Scientist: How does a small helical protein grip a stretch of beta strands where greasy side chains lie among acidic ones? It has to cover the first without stranding the charges of the second. Our target is an ABC-type transport auxiliary lipoprotein component domain-containing protein from Alphaproteobacteria, and the binder is an 89-residue minibinder.

The target sequence is: MNKTPIFLYLFIFLLGCQPIEKIDYVVFDNNQLSNFKILTNSIEIIEIFEKKISDPYIGHTLKVDPSERIRDWINNNFLAVGNENKFKVLILDASITQNKFENKDAKNFDEKTNYKYELNYLIEFTLYDSYNNFIASTLVESSRSTTSGIYISLDEKENIINDLIYQSLKDLSNESKKLLIKFMRDFIL

The starting binder is: MRKYALKEHLSEEDQEIARFLARIYEEVPDSGILSASDLAALKAILREARDTRLANELESRLEMMDSLSPKHRFIRFKSIFKEFFEPVE

A model of the two together, with the target as the first chain:
């Protein structure tokens, strides 16, 4: 009695099933970012950063650029709960650049040319009274870089860049919490 | 190389500060960075201004730049300068 043909057919089917590669996409979760109740009657976001559309700047190529990510964080996580004074958030830098560089340690089969991405955030939190007199301010920066090969897919590139932005946004958020509490504690609940 | 004009409707005090900023702006190299010594020179020049509310505010803003990277110091200085000046086409 020969039952070998059944196992052979099962083995052939298993050879035809290849795992589908799965890309873990970045999710921008505002619950992972600092939130505040600000003792002012308003919160205004002012974009000072001038978006550039020429090399080495790539922010204009993104579906949601780095400055929009700051706006989303402020809009969702900051609440004005006071009856006087003004809180302003100035976006001074929200740039991302892409540059080619040669990997001088590359071996014969490795890529010799890579991209380096640099993301820079700079914001200013500023308090004014109802007559626009300055009360207090603090500056918060974050900076991150990463690399990729130059022949990666658009989806891989988008994910690398979104991860860079998200990690830099978390850094910015954490440092903002430290500095707002340190310098503006009378206006933070 | 880049030309800027003073914004309209500044108070006389704001115009005085703008003149000091213009003097500082011409001496800062167009390198995209602001060193610690450059920042110290800016603070020294600003202290020559009359003691006004805006002059005191600007000095306070410059002090906060000490902890920034040289690149972000330059960006912050440019943003302060643009509060008083706009580009000429």
């Amino acid at each position: 009695m020969n039952k070998t043909p059944i196992f052979l057919y099962l083995f052939i089917f298993l050879l035809g099933c290849q795992p589908i590669e799965k890309i873990d996409y970045v999710v921008f979760d505002n619950n992972q970012l600092s939130n505040f109740k600000i003792l002012t009657n308003s919160i205004e976001i002012i974009e000072i950063f001038e978006k550039k559309i020429s090399d080495p700047y790539i922010g204009h190529t993104l579906k949601v650029d780095p400055s929009e990510r700051i706006r989303d964080w402020i809009n969702n996580n900051f609440l004005a709960v006071g009856n006087e004074n003004k809180f302003k958030v100035l976006i001074l830098d929200a740039s991302i650049t892409q540059n080619k560089f040669e990997n001088k340690d590359a071996k014969n089969f490795d890529e010799k040319t890579n991209y380096k991405y640099e993301l820079n955030y700079l914001i200013e939190f500023t308090l004014y009274d109802s007559y626009n007199n300055f009360i207090a301010s603090t500056l918060v920066e974050s900076s991150r870089s990463t690399t990729s090969g130059i022949y990666i897919s658009l989806d891989e590139k988008e994910n690398i860049i979104n991860d860079l932005i998200y990690q830099s946004l978390k850094d910015l958020s954490n440092e903002s919490k430290k500095l707002l509490i340190k310098f503006m504690r009378d206006f933070i609940l | 190389m880049r030309k800027y004009a003073l914004k309209e409707h500044l108070s006389e005090e704001d115009q005085e500060i703008a003149r000091f900023l213009a003097r500082i702006y011409e001496e800062v190299p167009d390198s995209g960075i602001l060193s610690a010594s450059d920042l110290a020179a800016l603070k020294a020049i600003l202290r020559e201004a009359r003691d006004t509310r805006l002059a005191n505010e600007l000095e306070s803003r410059l002090e906060m730049m000490d902890s920034l990277s040289p690149k972000h110091r330059f960006i912050r200085f440019k943003s302060i300068f643009k509060e008083f000046f706009e580009p000429v086409e």

Colleague: Every structure and binding outcome here is a computed prediction, not a measurement. The binder uses helix 3, helix 4 and the loop between them to face the target's L92, L122, F134 and L139, along with the acidic D93, E124 and E141. Mutations are always in the binder, and the partners we name are the target's. Each design is compared with the parent, the best so far.

Scientist: Take K71R, H72Y and K82L together. K71 grazes target D93, S95 and N120, H72 hydrogen bonds to D93 and E141 and rests on L122, and K82 pairs with E50.

Colleague: The design ranks lower. R71 forms a salt bridge with D93 but approaches the target's positive K52. Y72 loses the E141 bond, L82 cannot pair with E50, and binder L68 slips off L122 and E141. Those losses may outweigh the new bridge.

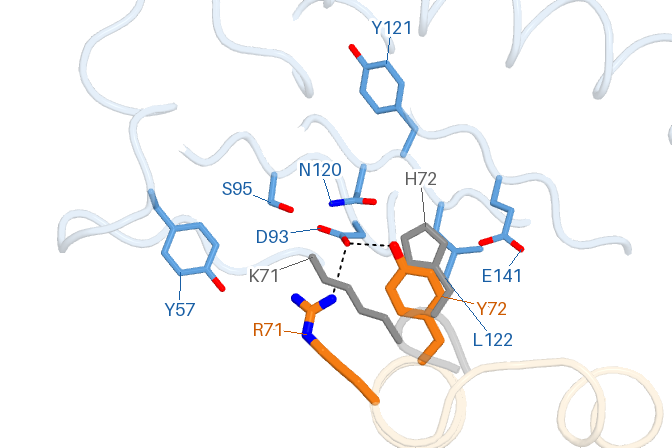
H72Y and K71R near target D93, L122 and E141, with old side chains gray, new ones orange and target residues blue. These views use one predicted model apiece and draw its polar contacts as dashes; the text goes by what most predictions agree on, which may be fewer bonds.

Scientist: What about M64R alone? The methionine lies against target S137.

Colleague: It is predicted to strengthen binding, and this becomes the parent. R64 reaches F183 on a target helix. Arginine's long chain and flat, charged tip can both suit an aromatic ring, which may explain the gain.

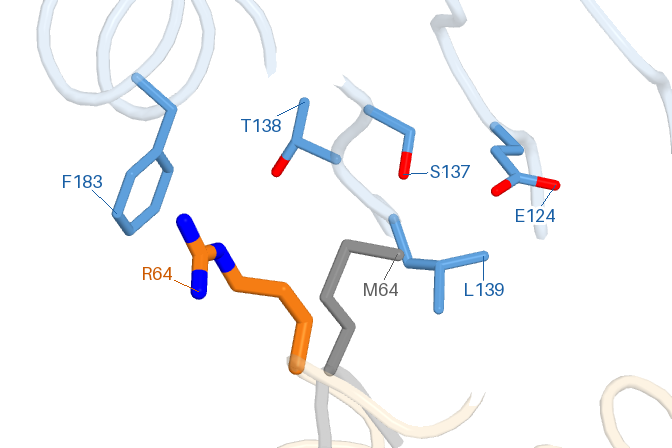
M64R with target S137, T138, L139 and F183.

Scientist: And M65Y, K71W and K82M? M65 skims target L139, K71 is loosely near D93, and K82 has its E50 bridge.

Colleague: That ranks far lower, with no reliable placement of the binder. Losing positive charges near acids and adding bulky rings could both hurt, but there are no contacts to check.

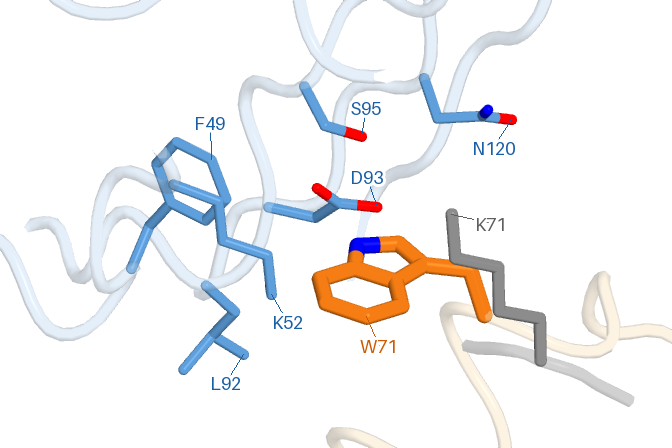
K71W laid onto the parent's pose, near target K52, D93 and N120.

Scientist: Next come R47E, R64Q and H72S. R47 has no lasting partner, R64 leans on target F183, and H72 bonds to D93 and E141.

Colleague: They are predicted to weaken binding. E47 stays out of contact. Q64 bonds to the backbone of S137 and L139 but leaves F183, while S72 keeps E141 and L122 and gives up D93. Either loss could be responsible.

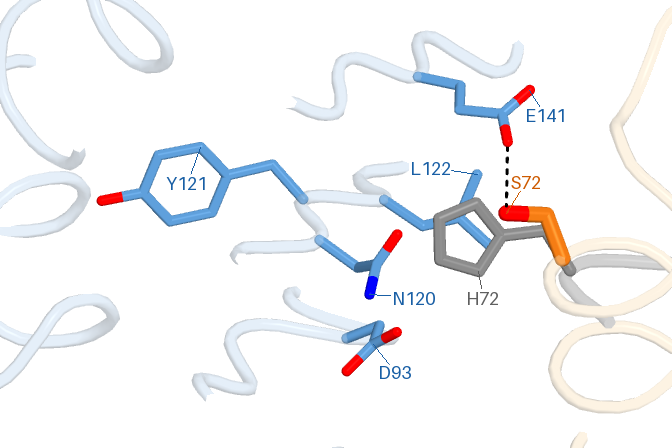
H72S beside target D93, L122 and E141.

Scientist: Consider E63M, L68K, K71R and I75V. E63 is free, and K71 only brushes the target. L68 nestles among target L122, L139 and E141, and I75 meets L92 and D93.

Colleague: The design ranks much lower, and the binder docks differently. K68 bonds to N120 and S143, R71 moves to L92, V75 sits on L122 and L139, and M63 stays free. Putting a charge where leucine covered greasy surface plausibly drives the shift.

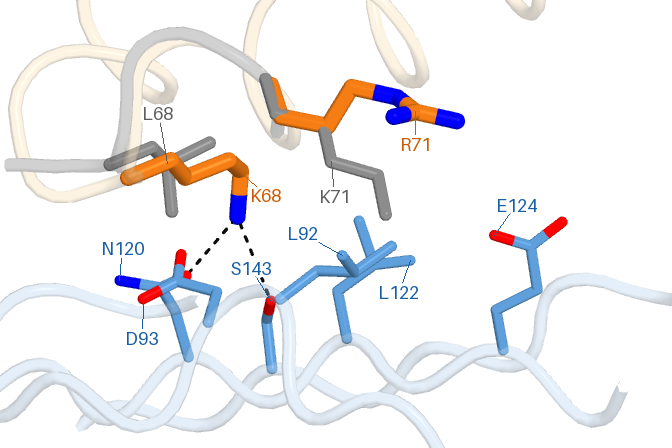
L68K and K71R near target L92, N120 and S143, with the old binder laid onto the new pose.

Scientist: What do H72F, I75T and R76Y do? H72 bonds to target D93 and E141, I75 covers L92, and R76 bridges to E124 beside L139.

Colleague: They are predicted to weaken binding sharply. F72 touches L122 and E141 but cannot hydrogen bond, T75 leaves L92, and Y76 bonds to E124. Although binder K71 finds new polar partners, R64 loses F183 and L68 loses L122 and E141. The rings may be displacing their neighbours.

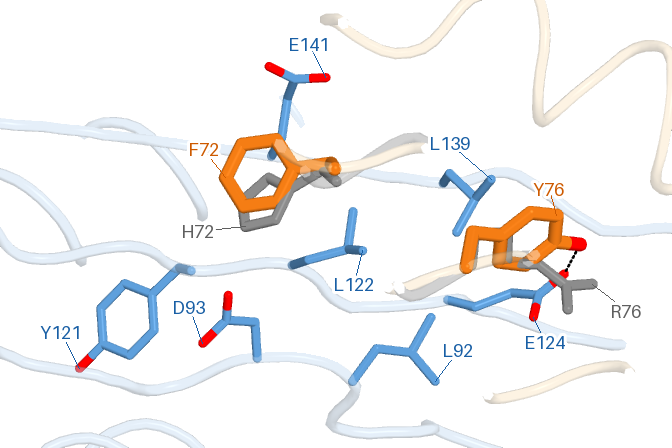
H72F and R76Y among target L92, L122, E124 and E141.

Scientist: How about E63F, L68N, H72Y and K82H? E63 has no partner, L68 covers the target's L122 and L139, H72 bonds to D93 and E141, and K82 pairs with E50.

Colleague: It ranks far lower, and no dependable complex emerges. Polar asparagine seems a poor cover for leucines, though any of these mutations could contribute.

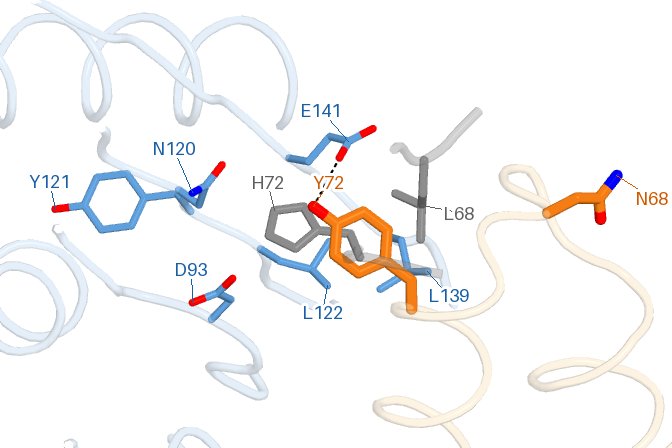
H72Y and L68N with target D93, L122, L139 and E141.

Scientist: Suppose R64Q and H72S come with P70E. R64 touches target F183, H72 holds D93 and E141, and P70 makes no regular contact.

Colleague: This ranks lower. Q64 only skims S137 through L139, S72 keeps L122 and E141, and E70 finds nothing. The shared pair of mutations looks costly, but we cannot separate them here.

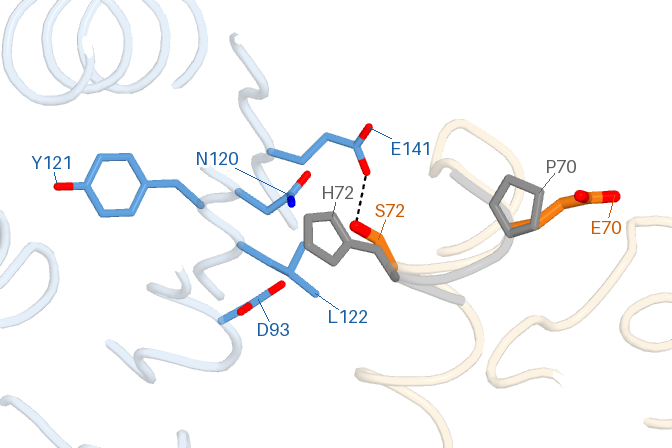
H72S and P70E, with target D93, L122 and E141.

Scientist: Then H72S with N56R and R76V? N56 is off the interface, H72 bonds to target D93 and E141, and R76 pairs with E124 and touches L139.

Colleague: The combination is predicted to strengthen binding and becomes the parent. S72 bonds to E141, V76 keeps L139, and R56 has no firm partner. Binder R61 takes over E124, R64 adds L139 and I75 adds L122, although S69 loses a bond to E141 and K82 its E50 bridge. Smaller side chains may let the binder settle closer. Since H72S is tolerated here, R64Q becomes the likelier culprit earlier.

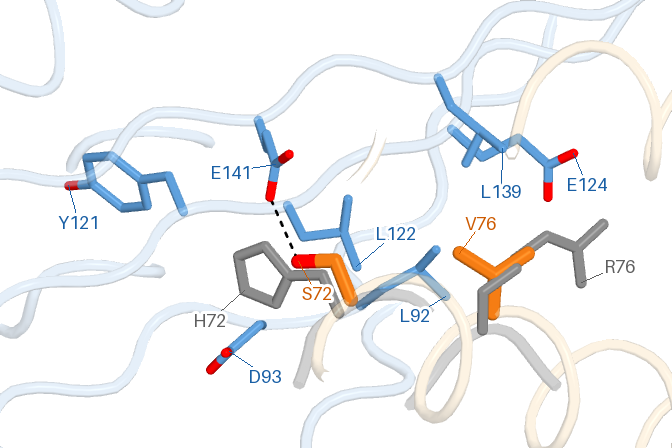
H72S and R76V facing target L122, E124, L139 and E141.

Scientist: Now E57S, R64L, L68W and V76Q. E57 bonds to target Y128 and touches F134. R64 bonds to the S137 backbone and lies along T138, L139 and F183, while L68 and V76 share L139.

Colleague: The design ranks far lower, and its position on the target is uncertain. Tryptophan may be too bulky at 68, but much of the cover over L139 changes at once.

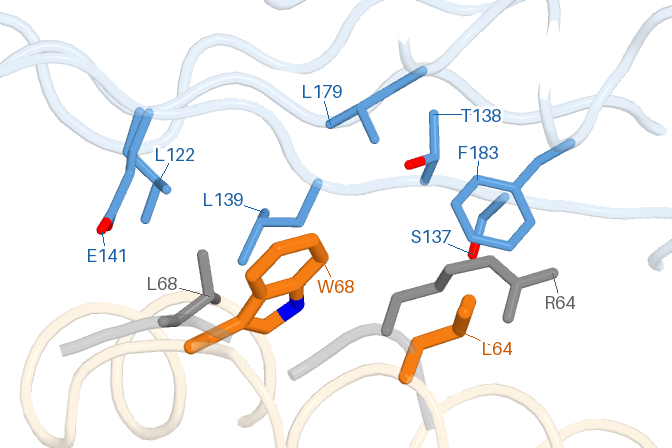
R64L and L68W near target L122, L139 and F183.

Scientist: And R64H, L68N and S69A? R64 spans target S137 to F183, L68 sits on L122 and L139, and the backbone of S69 bonds to E141.

Colleague: These are predicted to weaken binding greatly, with no trustworthy docking. Alanine retains the backbone, so the shorter side chain at 64 and the polar one at 68 are the stronger suspects.

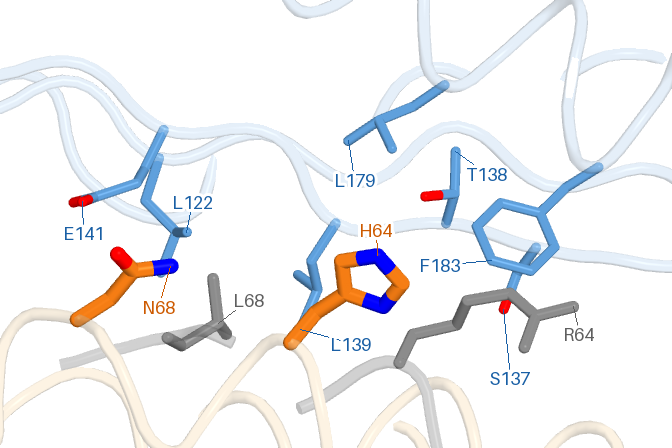
R64H and L68N with target S137, L139, E141 and F183.

Scientist: What of E57F, R61Y, L68K and I75L? E57 bonds to target Y128, R61 bridges to E124, and both touch F134. L68 and I75 meet at L122.

Colleague: It also ranks far lower and yields no convincing arrangement. Removing E124's partner while putting lysine over the leucines may be too much to absorb.

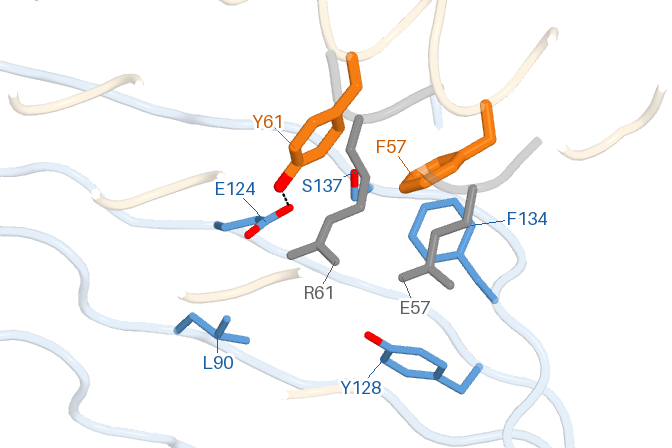
R61Y and E57F near target E124, Y128 and F134.

Scientist: Take L68F, S69A, V76I and S79D. L68 covers target L122, L139 and E141, S69 bonds to E141, V76 touches L139, and S79 grazes I48, L90 and L92.

Colleague: The design ranks much lower. A69 keeps the backbone bond and I76 adds L122, but F68 loses L122 and D79 comes near the like charge of E124. Binder R64 also shifts off S137 and T138. Poor fit and repulsion may both contribute.

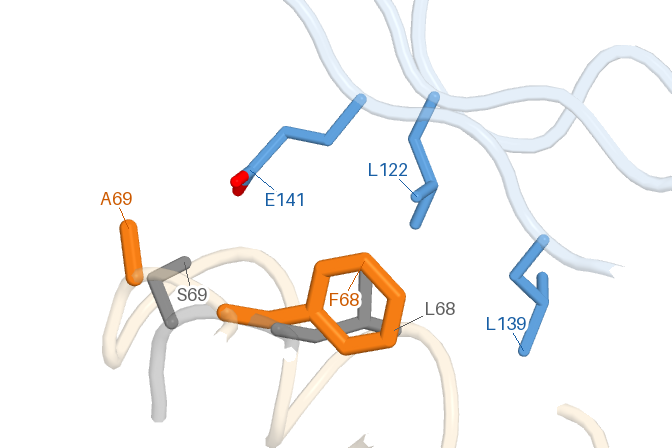
L68F and S69A against target L122, L139 and E141.

Scientist: What happens with E57D, S60Q and R64L? E57 bonds to target Y128, S60 rests on F134, and R64 runs from S137 to F183.

Colleague: They are predicted to weaken binding, even though binder K82 regains E50. D57 keeps F134 without the Y128 bond, Q60 hardly meets F134, and L64 touches only S137. Leucine probably lacks arginine's reach, and its side chain cannot hydrogen bond.

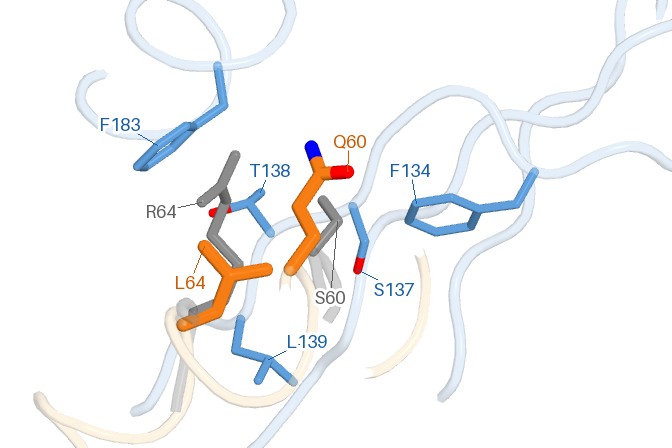
R64L and S60Q with target F134, S137 and F183.

Scientist: Next are L46A, R53S, E57R and K71R. L46 is away from the target, R53 bonds to target N133, E57 meets Y128 and F134, and K71 brushes N120.

Colleague: This ranks higher and becomes the parent. R57 bridges to E124, bonds to T126 and Y128, and still lies on F134. R71 bridges to D93 and bonds to S95, S53 bonds to the F134 backbone, and A46 stays clear. Binder S60 and S69 gain bonds to S137 and E141, while R61 leaves F134. Matching the target's acids likely helps, but no mutation earns sole credit, and K71R also appears in lower-ranking designs.

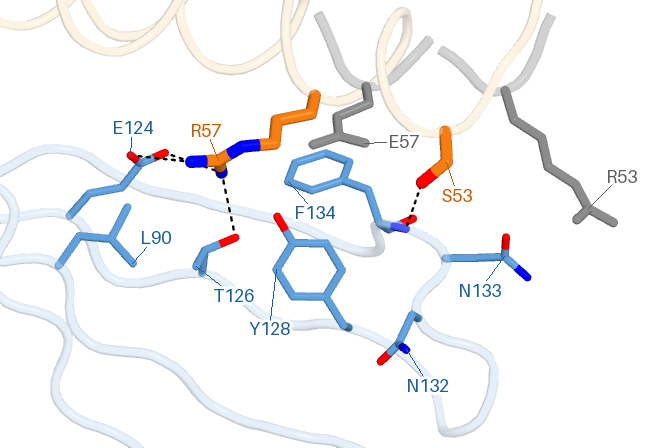
E57R and R53S among target E124, T126, Y128 and F134.

Scientist: How do S53P, R56Y and R64S fare? S53 bonds to the target's F134 backbone, R56 skims N133 and F134, and R64 stretches from S137 to F183.

Colleague: The design ranks lower. Y56 gains F134, but P53 loses contact, S64 retains only L139, and binder R57 loses T126 and Y128. Proline cannot donate a hydrogen bond, and serine is presumably too short at 64.

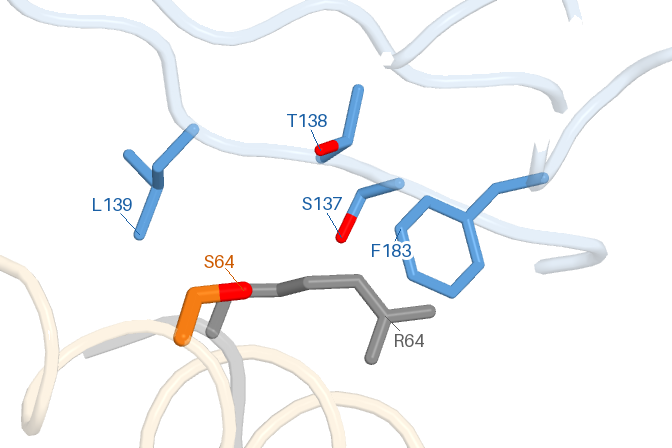
R64S beside target S137, T138, L139 and F183.

Scientist: And S60T, L68D, S72V and I75R? S60 meets target F134 and S137, S72 bonds to E141, and L68, S72 and I75 all touch L122.

Colleague: They are predicted to weaken binding severely, and the binder has no reliable position. Charges replace the greasy cover over L122, and aspartate at 68 would probably repel E141.

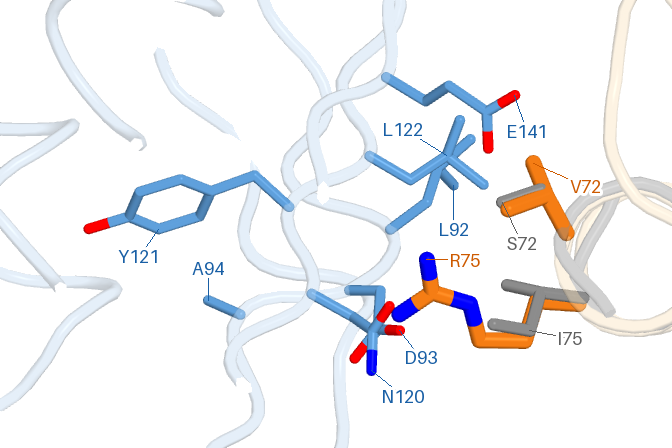
I75R and S72V laid onto the parent's pose, near target L92, L122 and E141.

Scientist: What about S53T, R61Y, L68M and V76L? S53 bonds to the target's F134 backbone, R61 bridges to E124, L68 covers L122, L139 and E141, and V76 touches L139.

Colleague: It ranks far lower. T53 merely touches F134, Y61 trades the E124 salt bridge for a hydrogen bond, and M68 loses L122, though L76 reaches it. Binder R57 loses T126 and Y128, and R64 switches its backbone bond from S137 to L139. Several small misfits may add up.

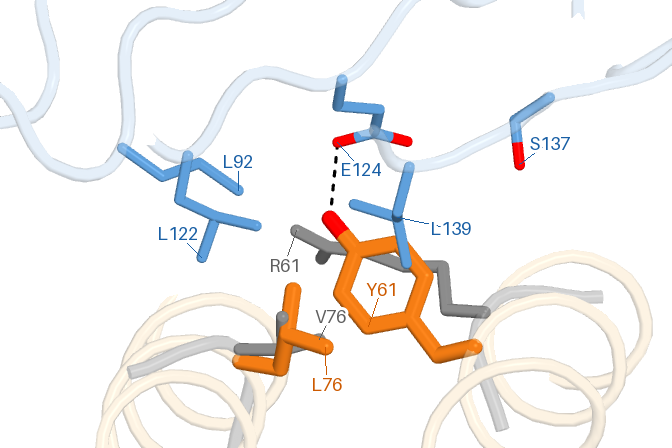
R61Y and V76L near target L122, E124 and L139.

Scientist: Which design is best overall?

Colleague: The one carrying L46A, R53S, N56R, E57R, M64R, K71R, H72S and R76V. It ranks far higher than the start, and its predicted interface is confident.

Its sequence is: MRKYALKEHLSEEDQEIARFLARIYEEVPDSGILSASDLAALKAIAREARDTSLARRLESRLERMDSLSPRSRFIVFKSIFKEFFEPVE

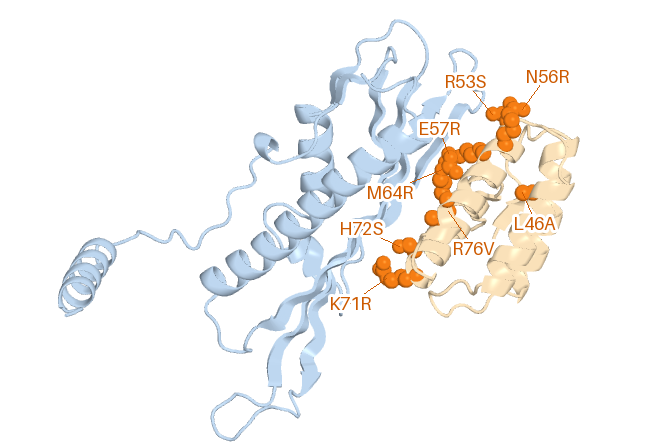
The final complex, with the target pale blue, the binder pale orange and side chains that differ from the start as orange spheres.

Scientist: So what does this target want from a binder?

Colleague: The predictions favor a compact greasy centre, with binder L68, I75 and V76 covering the target's L92, L122 and L139. Every design that replaces L68 ranks far lower, although it never changes alone.

Around that centre they favor positive side chains: binder R57 and R61 for target E124, R71 for D93 and K82 for E50. Arginine at 64, which bonds to the S137 backbone and reaches F183, has the only gain shown by a lone mutation. Small serines at 53, 60, 69 and 72 supply hydrogen bonds to the target's F134 backbone, S137 and E141.

The predictions argue against charge or bulk at 68, aromatic rings at 72, shorter side chains at 64, and new acids beside the target's own.